# Minibinder mutations against the anti-sigma factor antagonist from Alteromonas sediminis

Target sequence: MIMHIVHQQKNDGYLTVKVSGEMDSSRCAKVQPTIETIIQNGAQATVELDMSRVTFLDSSGVGLIVFMFKRLKATGGDLKLHSVNGQPRELIELLRIDKAMDVSWTHKETHRLAS

Starting binder sequence: MSDFEEIEMILKTFIAFFGDSDDDKFDYSEEEDYFYDLAEEIGELFKKLNEKEKKYFVKLANDAIKEAEKSDKDDPENFKFQIKQLKNLAEILQ

Co-folded model of the target and the binder:
Amino acid sequence: MIMHIVHQQKNDGYLTVKVSGEMDSSRCAKVQPTIETIIQNGAQATVELDMSRVTFLDSSGVGLIVFMFKRLKATGGDLKLHSVNGQPRELIELLRIDKAMDVSWTHKETHRLAS
Amino acid sequence: MSDFEEIEMILKTFIAFFGDSDDDKFDYSEEEDYFYDLAEEIGELFKKLNEKEKKYFVKLANDAIKEAEKSDKDDPENFKFQIKQLKNLAEILQ
């Protein structure tokens, strides 16, 4: 599955962007123009990046997320990561990205109950 | 993920925040604790590397400082915090 980006504009200063598939170097490069448009449209707004259908994230994908975050913050906006799960969640937690920006997870952590 | 790979990922994330000269309006003050925690994590993992691996990361950090200092000449207030954080990182890697 190739990386898909669908975005919506909200009247209250929010823009929701849905991302699916794998966020690796080749796929991130192909969506770069779309990301630039999202940043322009989300200026001074909060962009919520819905990652519920993102299945893979590597250093290129993290770099794209950081790029979006810095560009939006520079306008007075913000980036929030929403519904992060699976391998992308593991990488985001490893890199402490949730300490640098607003991140929410799809599932409540159940480490104590599951083990 | 090996210790080398983990350090590389963390350092690349650190550099992604600081190595871009095009964004002069980003306020890093709220992220200071984040960068401090990353630098501590790198420092603990760095001790596990052999000397060749350590030399690689020292060079990578120093190259990032050089790039930041080039941009500082063009916009010194924008890059002052970035250069301080990269230098702190380089000291931890020593």
């Amino acid at each position: 599955m190739i990386m898909h980006i669908v975005h919506q504009q909200k009247n209250d200063g929010y823009l929701t962007v849905k991302v699916s598939g794998e966020m690796d170097s080749s796929r991130c490069a192909k969506v770069q123009p779309t990301i630039e448009t999202i940043i322009q449209n989300g200026a001074q707004a909060t962009v919520e990046l819905d990652m519920s259908r993102v299945t893979f994230l590597d250093s290129s994908g993290v770099g794209l997320i950081v790029f979006m975050f810095k560009r939006l913050k520079a306008t007075g906006g913000d980036l929030k990561l929403h519904s992060v799960n699976g391998q992308p969640r593991e990488l985001i937690e490893l890199l402490r990205i949730d300490k640098a920006m607003d991140v929410s997870w799809t599932h409540k952590e159940t480490h104590r109950l599951a083990s | 993920m090996s210790d080398f790979e983990e350090i590389e990922m963390i350092l690349k994330t650190f550099i992604a925040f600081f190595g871009d000269s095009d964004d002069d309006k980003f306020d890093y003050s709220e992220e200071e604790d984040y960068f401090y925690d990353l630098a501590e994590e790198i420092g603990e993992l760095f001790k596990k590397l052999n000397e060749k691996e350590k030399k690689y990361f020292v060079k990578l950090a120093n190259d990032a400082i050089k790039e930041a200092e080039k941009s500082d000449k063009d916009d010194p207030e924008n890059f002052k915090f970035q250069i301080k954080q990269l230098k702190n990182l380089a000291e931890i890697l020593q």

None of these binders has been made or tested, and every structure and binding effect described here is a prediction.

## F26G

Q: Is F26G predicted to weaken or strengthen the binder's grip on the target?

A: Neither; the predicted grip is essentially unchanged. The binder's F26 lies in a loop, against target F69, K70 and K73. Glycine has no side chain and gives up these contacts, while binder D23 also leaves target K70. The ring appears dispensable here despite its many neighbors. The starting design remains the parent sequence.

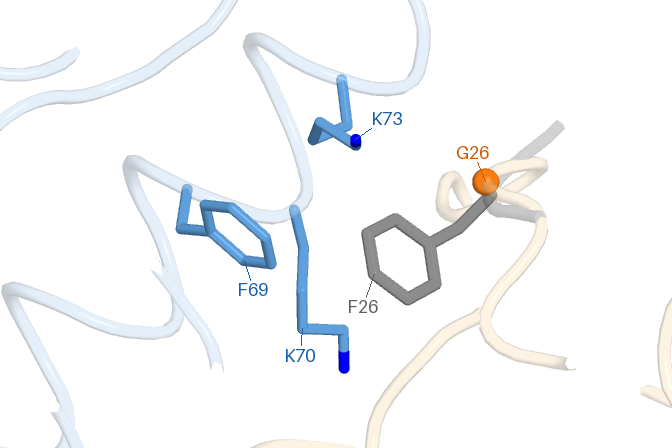
F26G beside target F69, K70 and K73, with the old side chain in gray, the new one in orange and target residues in blue. Dashes in these pictures mark polar contacts in a single prediction; a bond that most other predictions lack is treated as absent in the text.

## E31Y

Q: True or false: the E31Y candidate is predicted to bind less tightly than the parent sequence.

A: False; it is predicted to bind much more tightly. In the binder's second helix, E31 only grazes target F69 and A100, whereas tyrosine settles against both. An aromatic ring probably suits this nonpolar patch far better than a charged carboxylate does. Binder D23 loses touch with target K70, but the gain is still large, and E31Y enters the parent sequence.

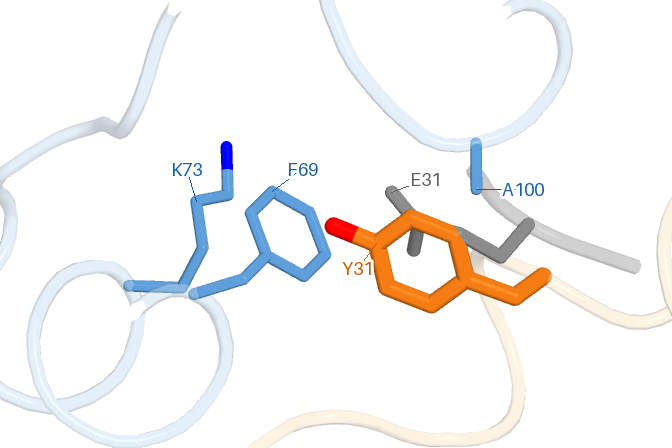
E31Y with target F69, K73 and A100.

## F17I

Q: Does F17I make the binder less effective in the model?

A: Yes, far less effective. From the first helix, binder F17 rests against target V66, F69 and K70, and its backbone hydrogen-bonds to K70. Isoleucine keeps that bond and the V66 contact but no longer lies against F69 or K70. Binder K12 and A16 also lose target S59 and V66, respectively, although binder T13 gains target L95. A shorter, branched side chain seems unable to fill the ring's place, and F17 stays.

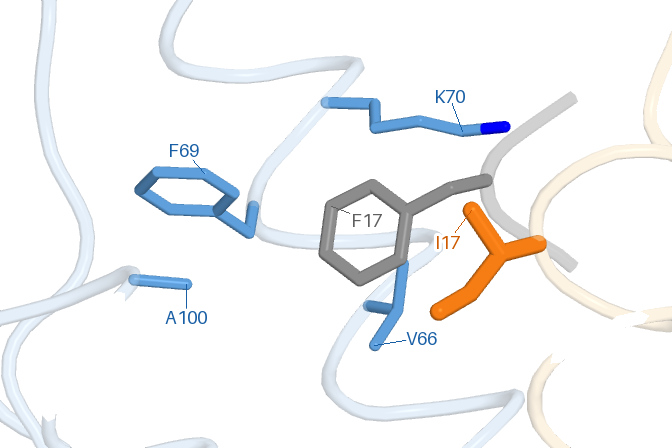
F17I with target V66, F69, K70 and A100.

## D22W

Q: Should we expect D22W to loosen or tighten the binder's hold?

A: Neither; the computed hold is about the same. Binder D22 is a loop residue with no lasting target contact, and tryptophan finds none either. A large hydrophobic side chain presumably offers little without a surface to cover. The parent sequence is retained.

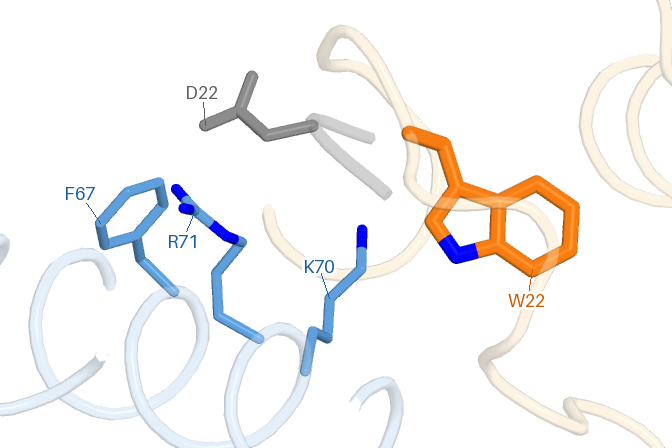
D22W with target F67, K70 and R71.

## F17L

Q: True or false: F17L lowers predicted binding relative to the parent sequence.

A: True, and by a large margin. Like isoleucine, leucine retains target V66 and the backbone bond to K70 but loses the ring's packing with F69 and K70. Binder K12 and A16 again lose their contacts, and new ones from binder I10 to target L94 and binder T13 to target L95 do not compensate. Hydrophobicity alone appears insufficient, so the mutation is dropped.

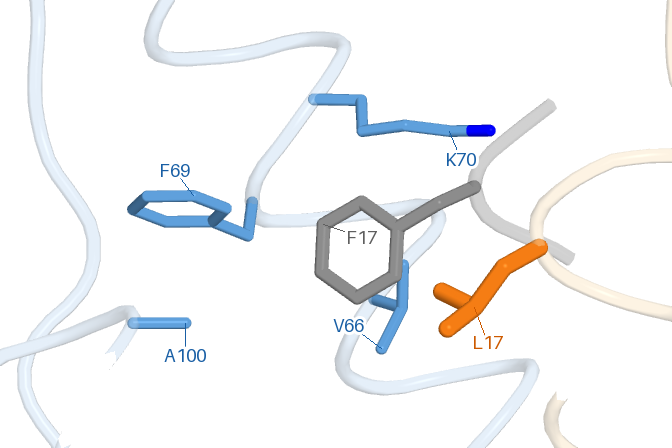
F17L with target V66, F69, K70 and A100.

## E6Y

Q: Is the binder predicted to be less effective with E6Y?

A: No, about equally effective. Binder E6, early in the first helix, leans on target L94, and tyrosine does the same. The ring reaches no new partner, which may explain why it offers no advantage. E6 is kept.

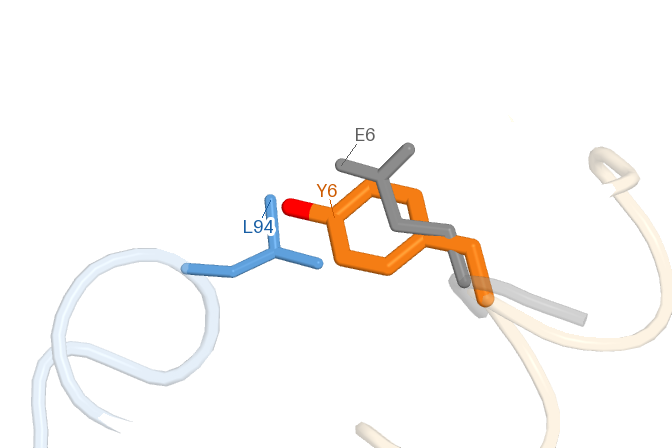
E6Y beside target L94.

## Y34I

Q: Does Y34I weaken or strengthen the modelled grip?

A: Neither; it hardly changes. Binder Y34, in the second helix, hydrogen-bonds to the backbone of target L95 and lies along target R96, K99 and A100. Isoleucine cannot make the bond but preserves the packing, while binder F17 loses its side-chain contact with target K70. The result suggests that this hydrogen bond is not essential. The parent sequence keeps Y34.

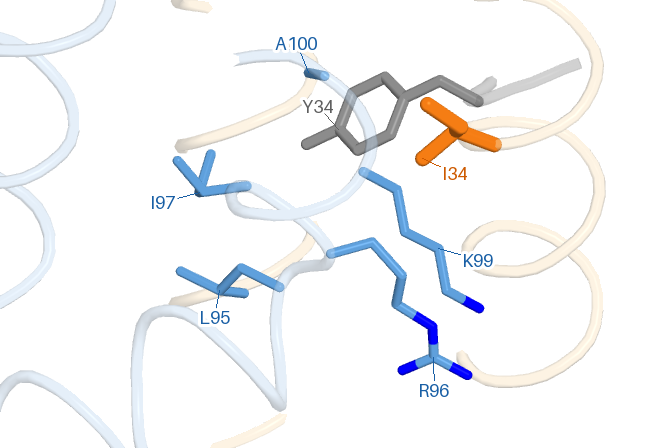
Y34I with target L95, R96, I97, K99 and A100.

## S21F

Q: True or false: the S21F candidate is expected to bind less tightly than the parent sequence.

A: False; predicted binding is roughly equal. Binder S21 just brushes target K70 from a loop, and phenylalanine makes no consistent contact at all. As at position 22, the added ring seems to have nothing to rest on, and it is not carried forward.

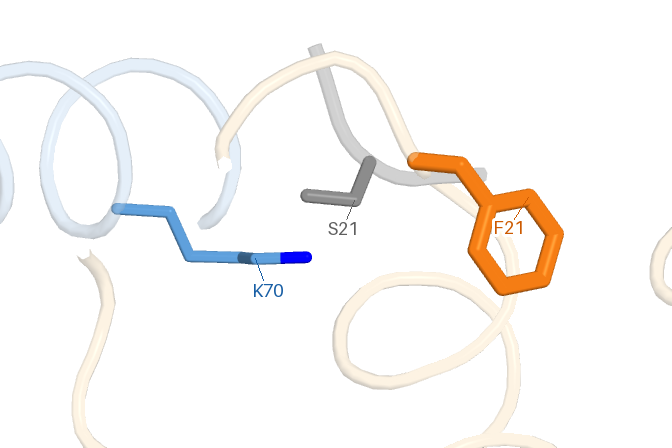
S21F near target K70.

## F17K

Q: Does F17K render the binder less effective, as modelled?

A: Yes, far less effective. Lysine replaces the ring that sat among target V66, F69 and K70, and the candidate has no reliably predicted binding arrangement, so its contacts cannot be described. A positive charge is plausibly a poor match for a nonpolar site bordered by a target lysine. F17 remains.

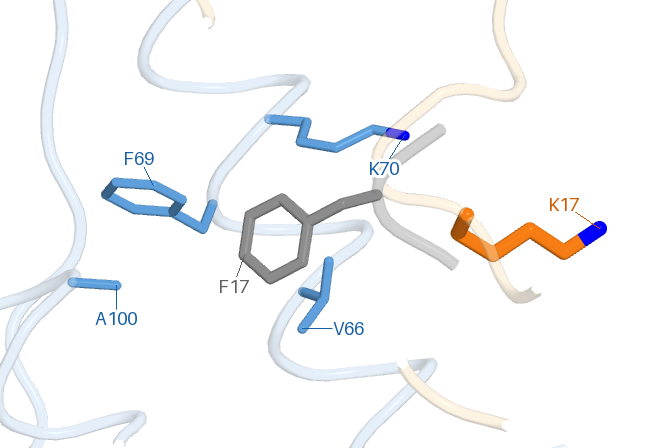
F17K with target V66, F69, K70 and A100.

## K25G

Q: Is the predicted grip weaker or stronger after K25G?

A: Neither; it is much the same. Binder K25 reaches from a loop to target A74, which glycine only skims. Elsewhere, binder D23 regains target K70 and binder K12 loses target S59. The lysine's contact appears to matter little, and the parent sequence is unchanged.

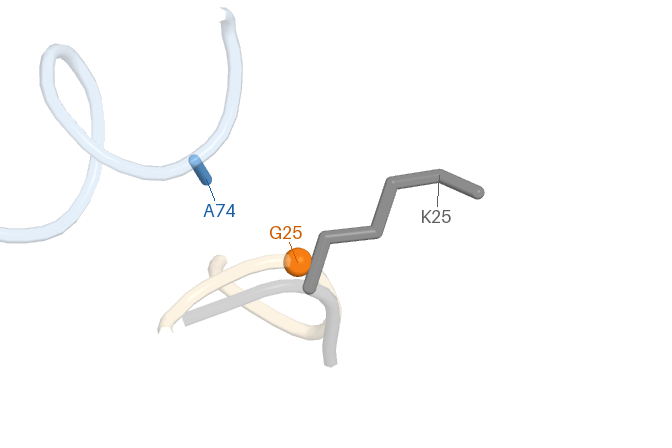
K25G beside target A74.

## E8Y

Q: True or false: E8Y gives looser computed binding than the parent sequence.

A: False; computed binding is tighter. Binder E8, in the first helix, has no stable target contact, and tyrosine comes only lightly against target S59. Its neighbor, binder M9, gains a contact with target L95. The benefit may be indirect, through better seating of the helix, but these small changes do not fully explain it. E8Y joins E31Y in the parent sequence.

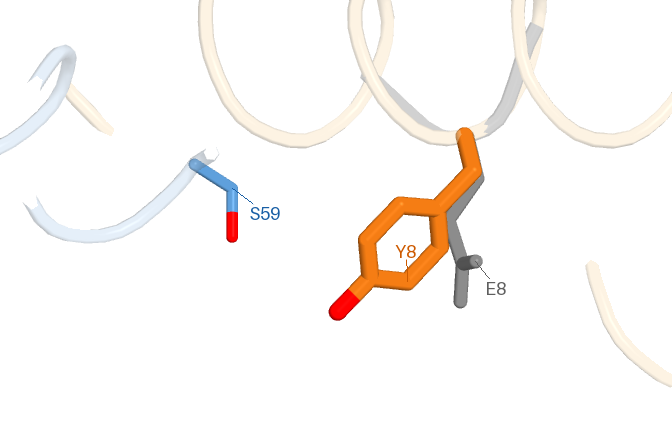
E8Y near target S59.

## I10K

Q: Is I10K expected to make the binder less effective?

A: No, more effective. Binder I10, also in the first helix, touches target L95, while lysine spans both L94 and L95. Binder M9 gives up its own contact with L95. Lysine's long hydrocarbon stem can probably lie across the leucines while leaving its charged tip in water. I10K is added to the parent sequence.

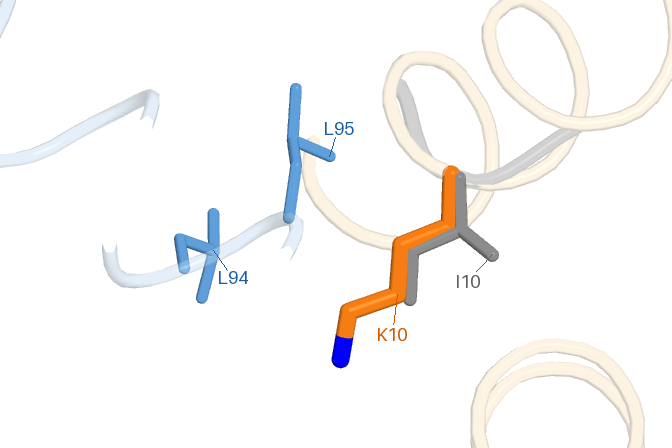
I10K with target L94 and L95.

## L38F

Q: Does L38F weaken or strengthen the binder's predicted hold?

A: It weakens it. In the current parent sequence, binder L38 in the second helix is only marginally in touch with target L95. Phenylalanine makes fuller contact there, and binder Y34 picks up target K99. These gains do not account for the decline, though the larger ring might strain the binder's own packing. L38 stays.

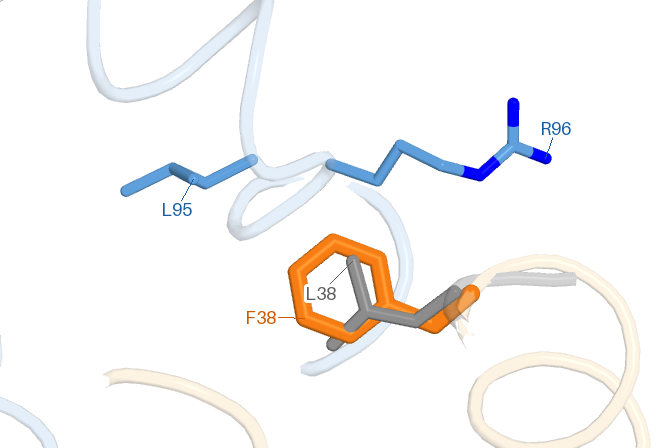
L38F with target L95 and R96.

## D22N

Q: True or false: the D22N candidate binds less tightly than the parent sequence in the prediction.

A: False; the two are roughly equal. Swapping this loop aspartate for its neutral amide brings only glancing contact with target K70 and R71, where nothing steady existed before. Together with D22W, this suggests that position 22 has little influence. D22 is retained.

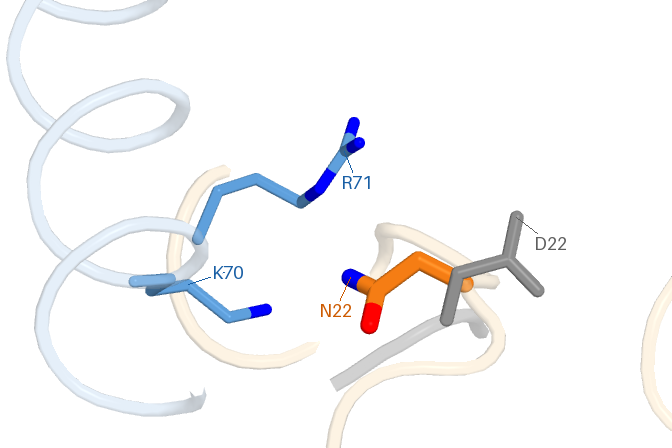
D22N near target K70 and R71.

## F17Y

Q: Does F17Y reduce the binder's predicted effectiveness?

A: Yes, it is less effective. Tyrosine preserves the contacts with target V66, F69 and K70, as well as the backbone hydrogen bond, so the contacts leave the loss unexplained. One possibility is that the added hydroxyl sits in nonpolar surroundings without a bonding partner. The parent sequence keeps phenylalanine.

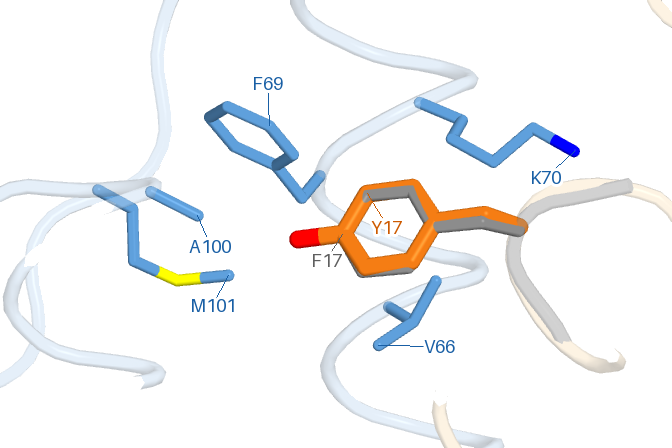
F17Y with target V66, F69, K70, A100 and M101.

## A16W

Q: Is A16W predicted to weaken or strengthen the grip?

A: It weakens it greatly. Binder A16, in the first helix, sits against target V66. Tryptophan spreads over target S59, V62, G63 and V66, and its backbone hydrogen-bonds to target K70. Binder M9 and D37 gain target L95 and R96, respectively, but binder K12 and T13 lose target S59 and V62. The bulky ring probably wedges into a close fit and displaces its neighbors. A16 is kept.

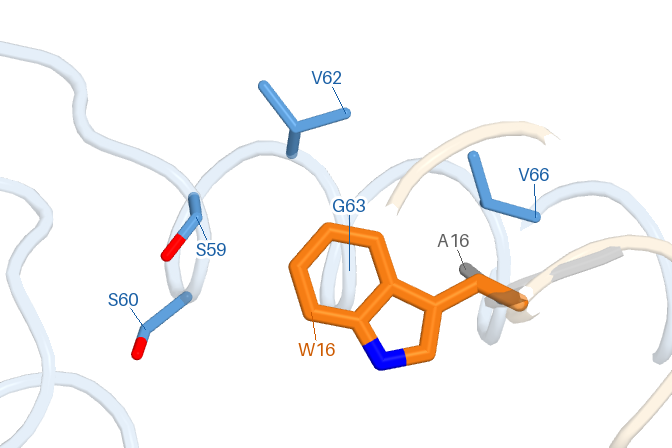
A16W with target S59, S60, V62, G63 and V66.

## F17W

Q: True or false: modelled binding is less tight with F17W than with the parent sequence.

A: False; it is about equal. Tryptophan maintains the contacts with target V66, F69 and K70, keeps the backbone bond and extends to target A100. The site seems to accept a larger, mostly nonpolar ring system without rewarding the extra reach. F17 stays in place.

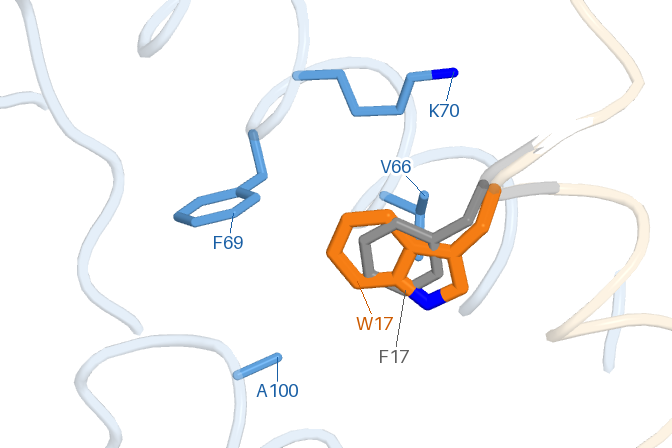
F17W with target V66, F69, K70 and A100.

## F17L with E8Y+I10K+E31Y

Q: Now that the parent sequence carries E8Y+I10K+E31Y, is F17L predicted to make it less effective?

A: Yes, less effective, though the drop is smaller than before. Leucine holds target V66 and K70 and the backbone bond, but again misses F69. Binder Y28 loses its hydrogen bond to target K70, and binder K12 loses target S59. Binder A16 gains a backbone bond to K70, and binder D37 meets target R96. The recurring loss of F69 supports the inference that this position needs a ring's reach. The mutation is not kept.

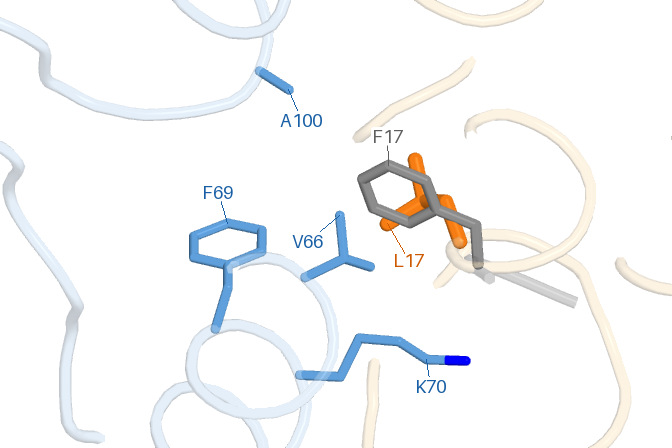
F17L in the updated parent sequence, with target V66, F69, K70 and A100.

## The resulting design

The best candidate overall carries E8Y+I10K+E31Y. It is predicted to bind far better than the starting design, and its interface is modelled with confidence.

Final binder sequence: MSDFEEIYMKLKTFIAFFGDSDDDKFDYSEYEDYFYDLAEEIGELFKKLNEKEKKYFVKLANDAIKEAEKSDKDDPENFKFQIKQLKNLAEILQ

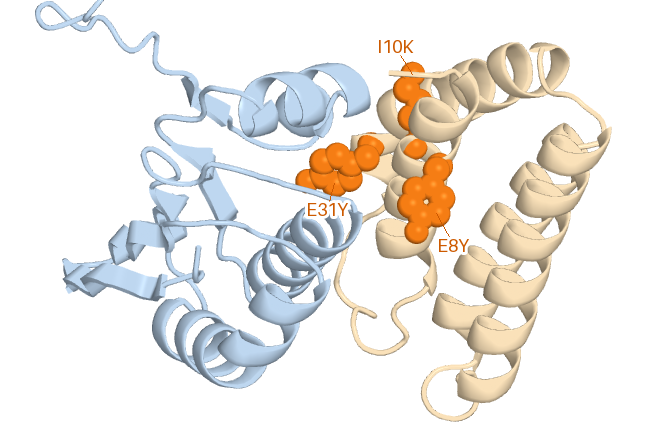
The whole final complex, with the target in pale blue, the binder in pale orange and the side chains that differ from the start as orange spheres.

## What this target wants from a binder

The predictions favor aromatic cover for the target surface formed by V66, F69, K70 and A100. Binder position 17 does best with phenylalanine or tryptophan, and tyrosine at position 31, against target F69 and A100, gives the largest predicted gain. Next to these, position 16 appears to need a small side chain such as alanine.

Along the first helix, the predictions favor lysine over isoleucine at position 10, across target L94 and L95, and tyrosine over glutamate at position 8, for less certain reasons. In the final model, binder M9 touches target D58, S59 and L91, binder Y28 hydrogen-bonds to target K70, and binder E41 forms a salt bridge with target R96. These positions were never mutated, so their importance is untested.

The predictions argue against isoleucine, leucine, lysine or tyrosine at binder position 17, tryptophan at 16 and phenylalanine at 38. They show little response to the mutations tried at helix positions 6 and 34 or loop positions 21, 22, 25 and 26. Overall, they favor side chains that fit the target's nonpolar patches without crowding their neighbors, and added contacts alone do not ensure better predicted binding.